User: The target is an EfeO-type cupredoxin-like domain-containing protein from a candidate division NC10 bacterium: MRRNWHQGIGIGLAALTVALAVPGEAQRAAGPSGVTHVITIQAGRIEPATLTAKPGDTVVWSNATPWNEAMILFEKGKEVALACVAPVGFFLTASGTYTSGLISPGGVASLCIVEPGTYEYRVNQIRSDKSFLYPGKIVVR

The starting binder is a nanobody: QVQLVESGGGLVQVGGSLRLSCVVSGSVSSLNFIGWYRQAPGKRREMVADIIGDVIIRYAGSVKGRFTISRDNAKKTSYLQMNNVKPEDTGVYYCRLLDRGDYWGQGTQVTVSS

Modelled complex:
């Protein structure tokens, strides 16, 4: 009966699959994604609290508060430091946190996470003798 | 599930020294945001000293150079070393931890006598 229009077509698919499966394409030498995400630190919150990004996207925190110093801290800091490239203002502490230090009002800090994963952090907002924490999360996939 | 218990309060003479301890128990991620507050009779609770994000230590102006905050992460304990105490240091001292929540201890009384 009918040669079922299926013949011969699978071969082309196999060639594409082989190219996609080659581990040698491990380095994303095509450069960074070029997408920049902004997380705005506002009095009493951060926006967005959960950010979804792709590997190689840049994440910028902007301290939009008029009075507060802000600090970003990843409690599982070694994990983030290993996954992070091109950090601006971030450093790993002796106790294993990864932090931006203090960000003045109107200031920024940034980093780029190249490994897929979920990266939880806190933003400390500091004003005079007060201190408050606001949770945040970056999902890289 | 998180509990903070202060100890080491009591009577101390003007110019003397006292060391307060705060033991943290329960499901705690870190002591990266731990501090000491105090409340004198008829006054609002005020910050005395705190640790900010593992890297910064703050002191109220009235205690700078006399008090020292520290912590021992292995023991889940914070300390407040109070030196050269003054009558105005009298009050109830509270430990505060910022973690997944905002946790406070029950307080320990410090009374500075002349």

Where do they meet?

Reply: Mostly on the target's strands. Binder loop CDR1 reaches target Leu73 and Glu75, CDR2 covers target Met71, Ile126 and a polar patch around Thr93, and CDR3 meets target Ser131 and Leu133. Numbering is sequential along each chain, with no antibody scheme. All structures and outcomes here are computed predictions, untested by experiment.

User: How does the first trial, Ile52Phe + Arg58Tyr + Asp99Tyr in the binder, fare?

Reply: Predicted affinity decreases. Originally, binder Ile52 and Arg58 rest against target Ile126, and Arg58 hydrogen-bonds to the backbone of target Ser128. Aromatic rings may fit poorly here, but the variant cannot be placed reliably.

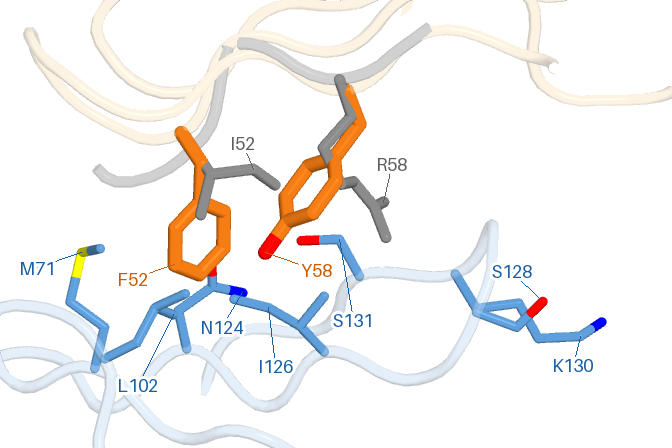
Ile52Phe + Arg58Tyr overlaid on the earlier pose near target Met71 and Ile126, with old side chains gray, new ones orange and target residues blue. Throughout, dashed lines are the polar contacts of just the one model drawn; a bond that most other predictions lack is treated as absent in the text.

User: What about Ser30Arg + Gly53Ala?

Reply: Computed binding goes down sharply. In the starting design, Ser30 hydrogen-bonds to target Glu75, while Gly53 grazes target Met71 and Leu73. Larger residues might crowd either spot, though their contacts are uncertain.

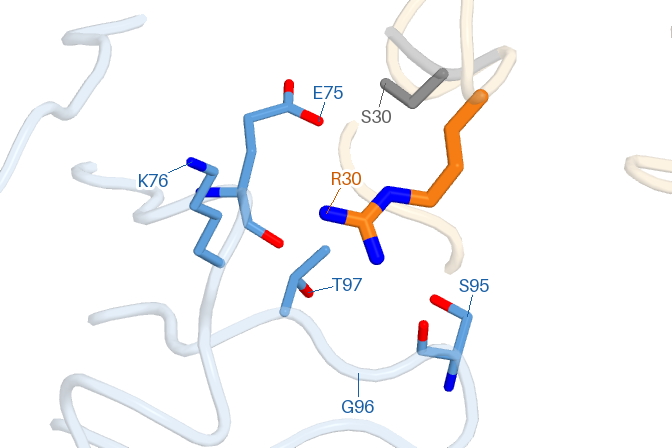
Ser30Arg overlaid on the earlier pose near target Glu75.

User: And Phe33Met + Ile56Glu + Leu98Ile?

Reply: It greatly underperforms the start in silico, with no dependable pose. Three hydrophobic contacts are altered together, including binder Phe33 against target Leu73, Asn124 and Leu133, so no single mutation takes the blame.

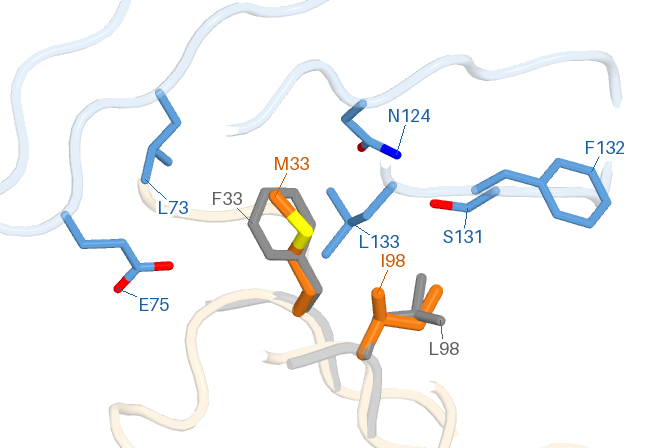
Phe33Met + Leu98Ile overlaid near target Leu73 and Leu133.

User: What does Phe33Tyr + Gly53Ser + Asp54Leu do?

Reply: Predicted affinity decreases steeply. Binder Asp54 hydrogen-bonds to target Thr93, Ser95 and Thr97, which a leucine side chain cannot do. That may contribute, but the new arrangement is unresolved.

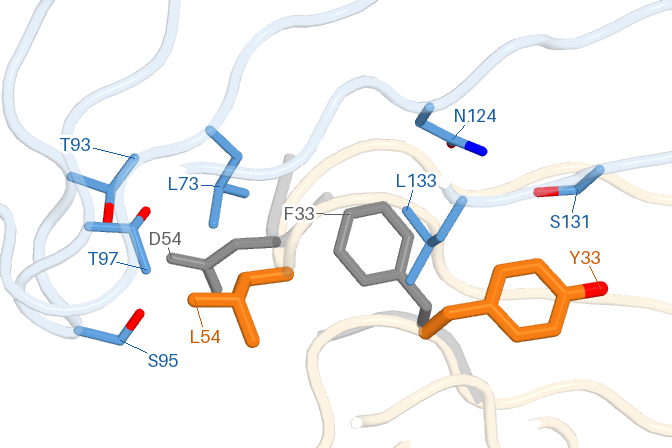
Phe33Tyr + Asp54Leu overlaid near target Leu73, Thr93 and Ser95.

User: How about Ile52Met + Arg58Gln + Arg100Trp?

Reply: It underperforms in silico. Binder Arg100 only brushes target Arg122, whereas Arg58 makes a bond to the target backbone that the shorter glutamine might miss. Without a trustworthy pose, this is conjecture.

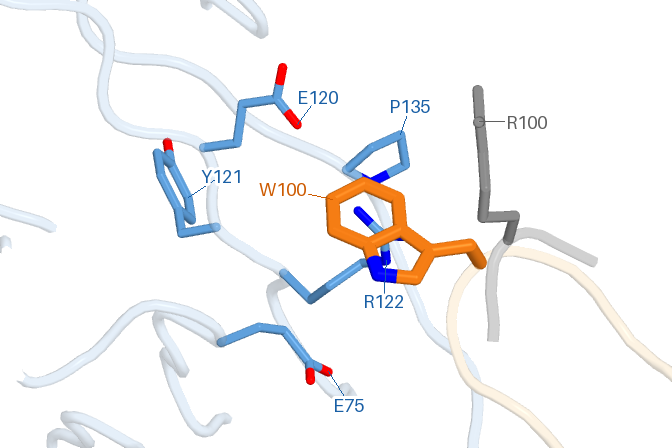
Arg100Trp overlaid near target Arg122 and Pro135.

User: And Ser29Arg + Ser30Arg + Phe33Val?

Reply: Computed binding goes far down. Arginines near target Glu75 look complementary, but no reliable placement supports that pairing. Valine also offers much less packing surface than binder Phe33.

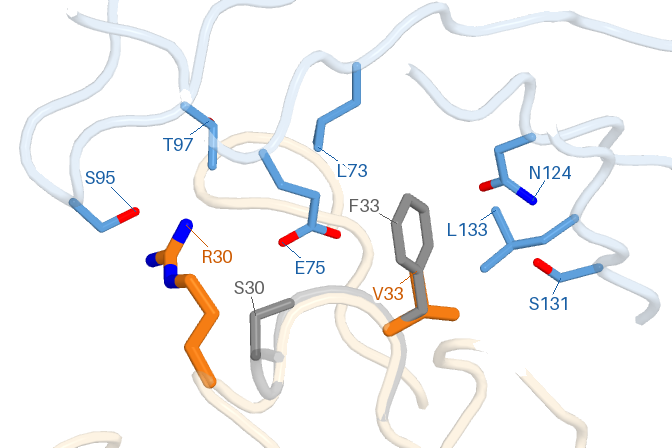
Ser30Arg + Phe33Val overlaid near target Glu75 and Leu73.

User: What happens with Phe33Ile + Arg58Ile + Arg100Leu?

Reply: Predicted affinity decreases greatly, leaving the start as the best design so far. The binder gives up both the Phe33 ring and the hydrogen-bonding group of Arg58, plausible costs, although the new contacts are unclear.

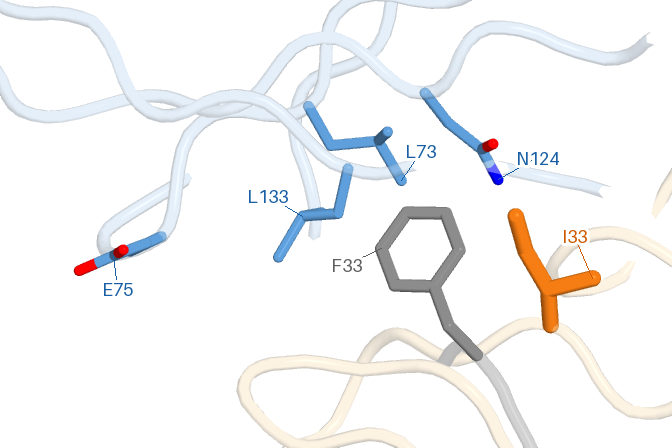
Phe33Ile beside target Leu73, Asn124 and Leu133.

User: What about Ile56Leu + Leu98Glu + Asp102Glu?

Reply: This outperforms the start in silico, and all three mutations carry forward. Binder Leu98 lies against target Ser131 and Leu133; its replacement lies against target Phe132 and Leu133 and hydrogen-bonds to the latter's backbone. Binder Glu102, one carbon longer than the unengaged aspartate, forms a salt bridge with target Lys130. Binder Leu56 keeps contact with target Leu102 but leaves Met71.

Elsewhere, binder Tyr37 engages target Asp129 and Lys130, while the losses include binder Ser30's bond to target Glu75. The new polar contacts may explain the net gain.

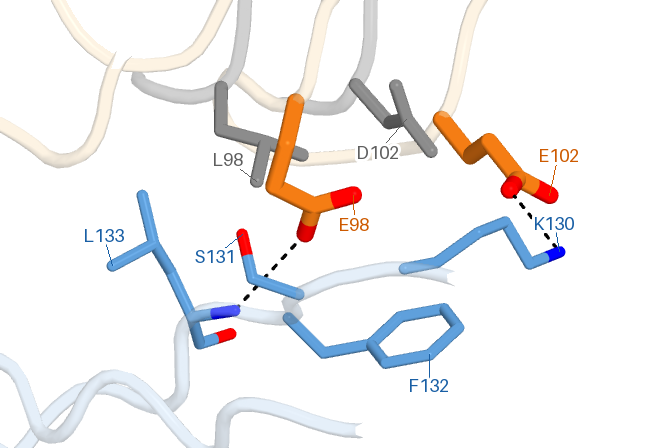
Leu98Glu + Asp102Glu beside target Lys130, Phe132 and Leu133.

User: From there, how does Ile34Thr + Glu98Leu do?

Reply: Computed binding goes down. Binder Leu98 preserves the packing but cannot make glutamate's bond to the backbone of target Leu133, suggesting that bond matters. Binder position 34 has no lasting target contact either way, though it could act indirectly.

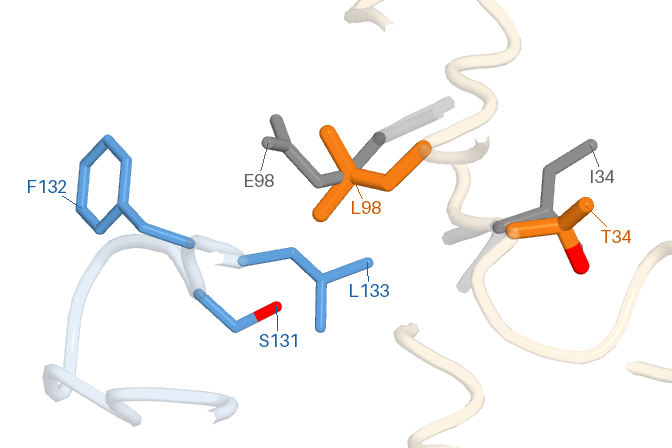
Ile34Thr + Glu98Leu with target Phe132 and Leu133.

User: And Val55Ile + Arg58Ile?

Reply: The pair underperforms heavily in silico and cannot be positioned with confidence. Beforehand, binder Val55 touches target Met71 and Thr99, and binder Arg58 bonds to the backbone of target Arg127. Isoleucine cannot supply that bond, which may be the cost.

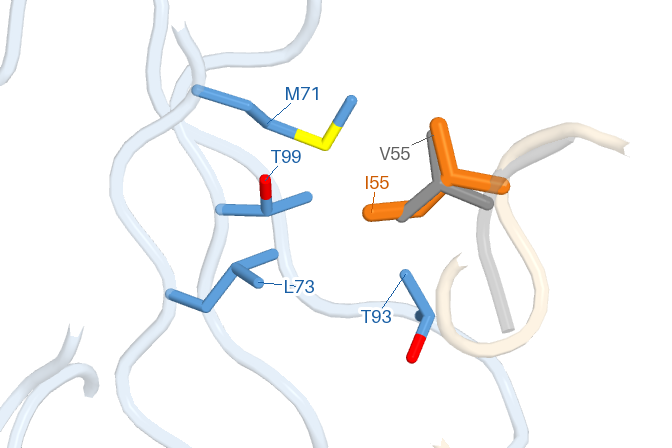
Val55Ile beside target Met71 and Thr99.

User: What comes of Phe33Asp + Ile52Leu + Arg58Tyr?

Reply: Predicted affinity decreases sharply, and the binder shifts. Its Asp33 trades the ring's packing for a salt bridge with target Arg122 and a hydrogen bond to target Asn124. Binder Leu52 loses target Met71, and binder positions 58 and 98 lose their bonds to the target backbone. The new polar pairs apparently cannot compensate.

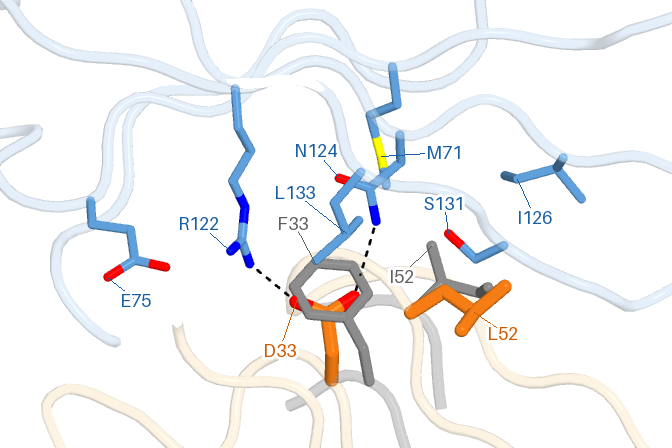
Phe33Asp + Ile52Leu beside target Arg122, Asn124 and Ile126.

User: How about Phe33Tyr + Asp54Ser + Asp99Asn?

Reply: Computed binding goes down a long way, with no clear pose. Tyrosine adds a hydroxyl where binder Phe33 meets two target leucines, and serine may fall short of target Thr93 and Ser95, which binder Asp54 reaches.

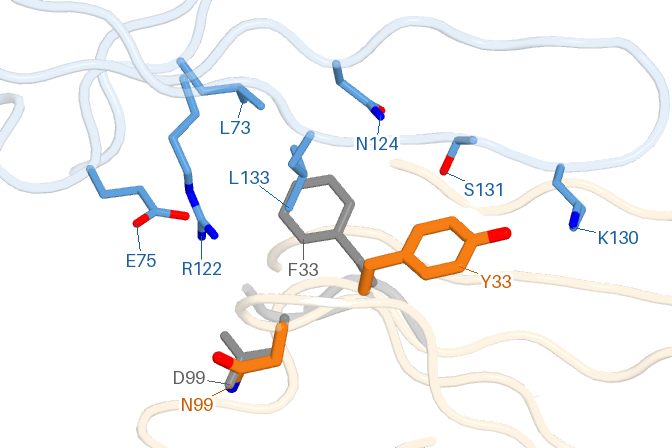
Phe33Tyr + Asp99Asn overlaid near target Leu73, Arg122 and Leu133.

User: And Asp54Glu + Arg100Val?

Reply: Predicted affinity increases, making this the best design so far. The contacts do not readily explain why: binder Glu54 keeps the bonds to target Thr93 and Ser95, and binder Val100 still only skims target Arg122. Removing a positive charge near that arginine may help. Nearby packing rearranges, with binder Phe33 gaining target Met71 and binder Val55 taking over target Leu102 from binder Leu56.

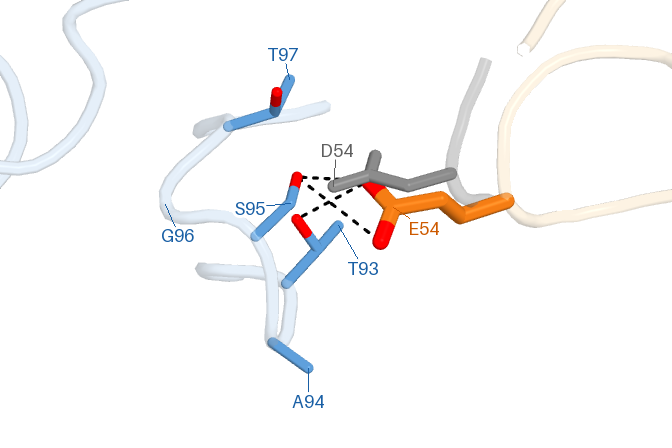
Asp54Glu beside target Thr93, Ser95 and Thr97.

User: What does Leu31Thr + Glu54Asp do?

Reply: It underperforms in silico. Binder Thr31 gains contact with target Leu73 and Glu75, neighbouring binder serines bond to that glutamate, and binder Asp54 adds a bond to target Thr97. However, binder Phe33 comes away from target Met71, Leu73 and Asn124. That packing may be worth more than the added hydrogen bonds.

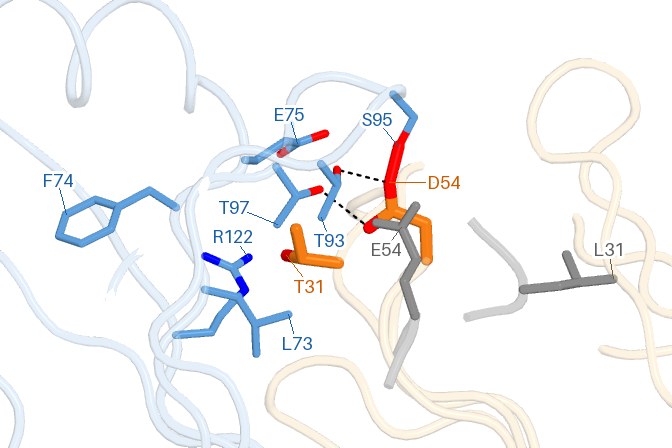
Leu31Thr + Glu54Asp beside target Leu73, Glu75 and Thr93.

User: And Leu56Tyr + Glu98Leu + Val100Arg?

Reply: Computed binding goes down steeply. The mutations remove binder Glu98's hydrogen-bonding group and restore a positive charge near target Arg122. Either could hurt, but the pose is too uncertain to tell.

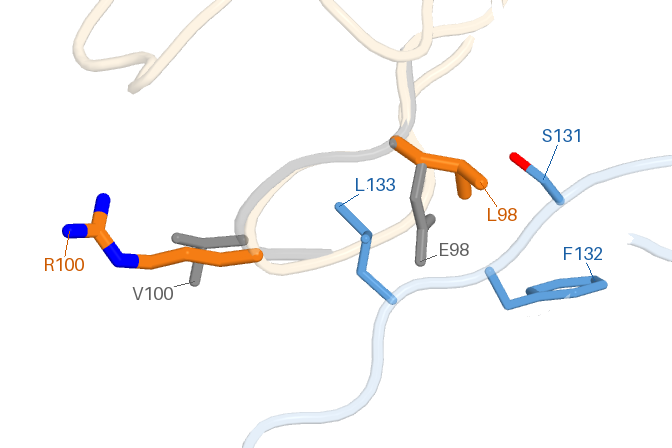
Glu98Leu + Val100Arg overlaid near target Phe132 and Leu133.

User: How does Ile52Val + Val55Ile + Val100Ile fare?

Reply: Computed binding goes up, and all three are kept. Where valine hardly reaches target Arg122, binder Ile100 nestles against target Arg122, Leu133, Tyr134 and Pro135. Binder Ile55 adds target Phe91 to its contacts with Met71 and Leu102, while the smaller binder Val52 retains target Ile126. The isoleucines plausibly cover these largely nonpolar surfaces better. Val55Ile also appears in the earlier loss with Arg58Ile, which casts suspicion on Arg58Ile, although the backgrounds differ.

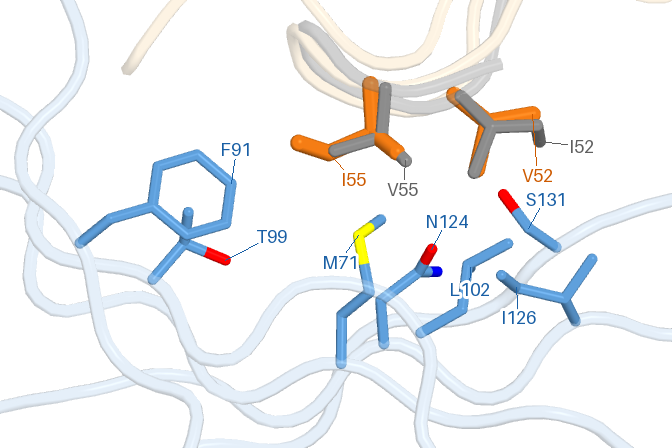
Ile52Val + Val55Ile beside target Met71, Phe91 and Ile126.

User: What about Phe33Trp + Arg96Thr + Ile100His?

Reply: It underperforms by a wide margin in silico, without a credible pose. The mutations may disturb the packing of binder Phe33 and Ile100. Binder Arg96, despite its like charge, rests against target Lys130 and bonds to the backbone of target Ser131, contacts threonine may be too short to keep.

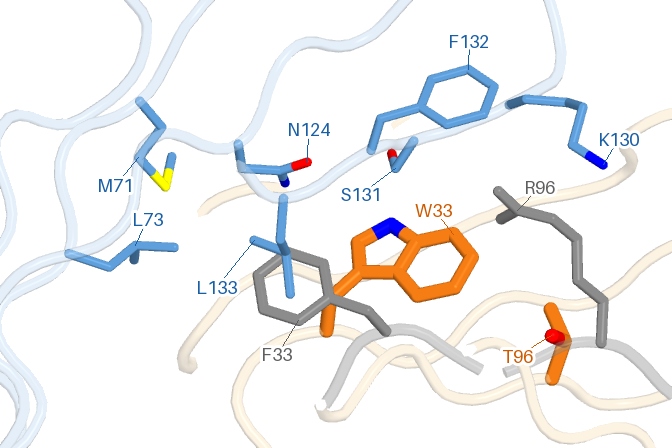
Phe33Trp + Arg96Thr overlaid near target Leu73, Lys130 and Ser131.

User: And Val52Leu + Gly53Asn + Glu98Pro?

Reply: Predicted affinity decreases greatly. Proline cannot reproduce binder Glu98's bond to target Leu133. Binder Gly53 has no stable contact here, but may permit a loop shape that other residues resist. The variant's own contacts remain undetermined.

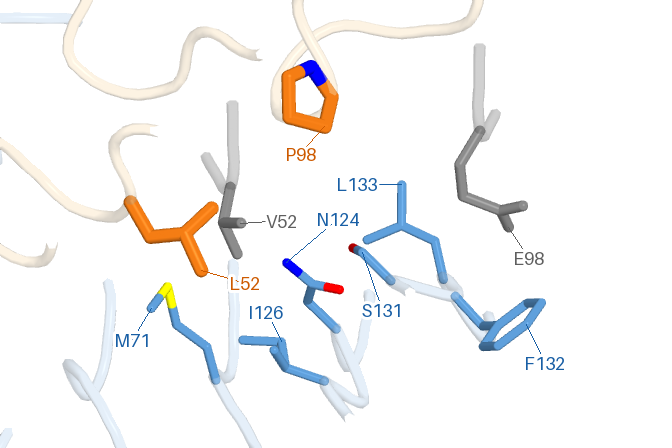
Val52Leu + Glu98Pro overlaid near target Ile126 and Leu133.

User: Which design is best overall?

Reply: The one carrying Ile52Val + Asp54Glu + Val55Ile + Ile56Leu + Leu98Glu + Arg100Ile + Asp102Glu. It far outperforms the start in silico and has a confidently modelled interface: QVQLVESGGGLVQVGGSLRLSCVVSGSVSSLNFIGWYRQAPGKRREMVADIVGEILIRYAGSVKGRFTISRDNAKKTSYLQMNNVKPEDTGVYYCRLEDIGEYWGQGTQVTVSS

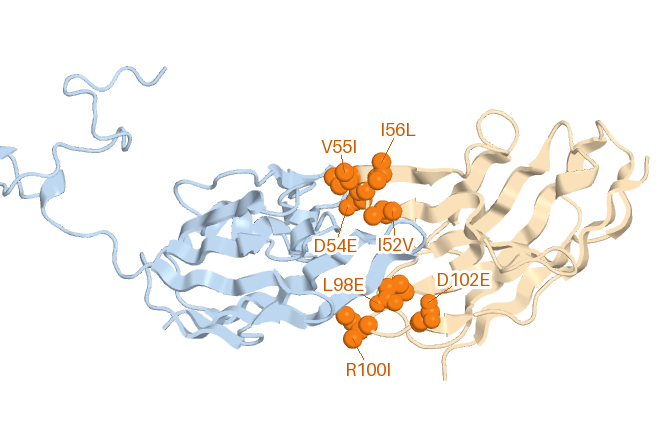
The final complex, with the target pale blue, the binder pale orange and side chains that differ from the start as orange spheres.

User: What does this target want from a binder?

Reply: The predictions favor hydrophobic packing on its strands: binder Phe33 on target Leu73 and Leu133, and branched aliphatic side chains at binder positions 52, 55 and 100, against target Ile126, Met71 and Leu133 respectively.

Around these, they favor acidic groups. Binder Glu54 meets the hydroxyl-rich patch at target Thr93, binder Glu98 bonds to the backbone of target Leu133, and binder Asp99 and Glu102 pair with target Arg122 and Lys130. Binder Tyr37, Arg58 and Arg96 hydrogen-bond to the target backbone from Arg127 to Ser131.

They disfavor replacing binder Phe33 or Arg58, enlarging Gly53, or removing the carboxylate at binder position 54 or 98. Because every trial combines mutations, these preferences for individual positions remain inferences.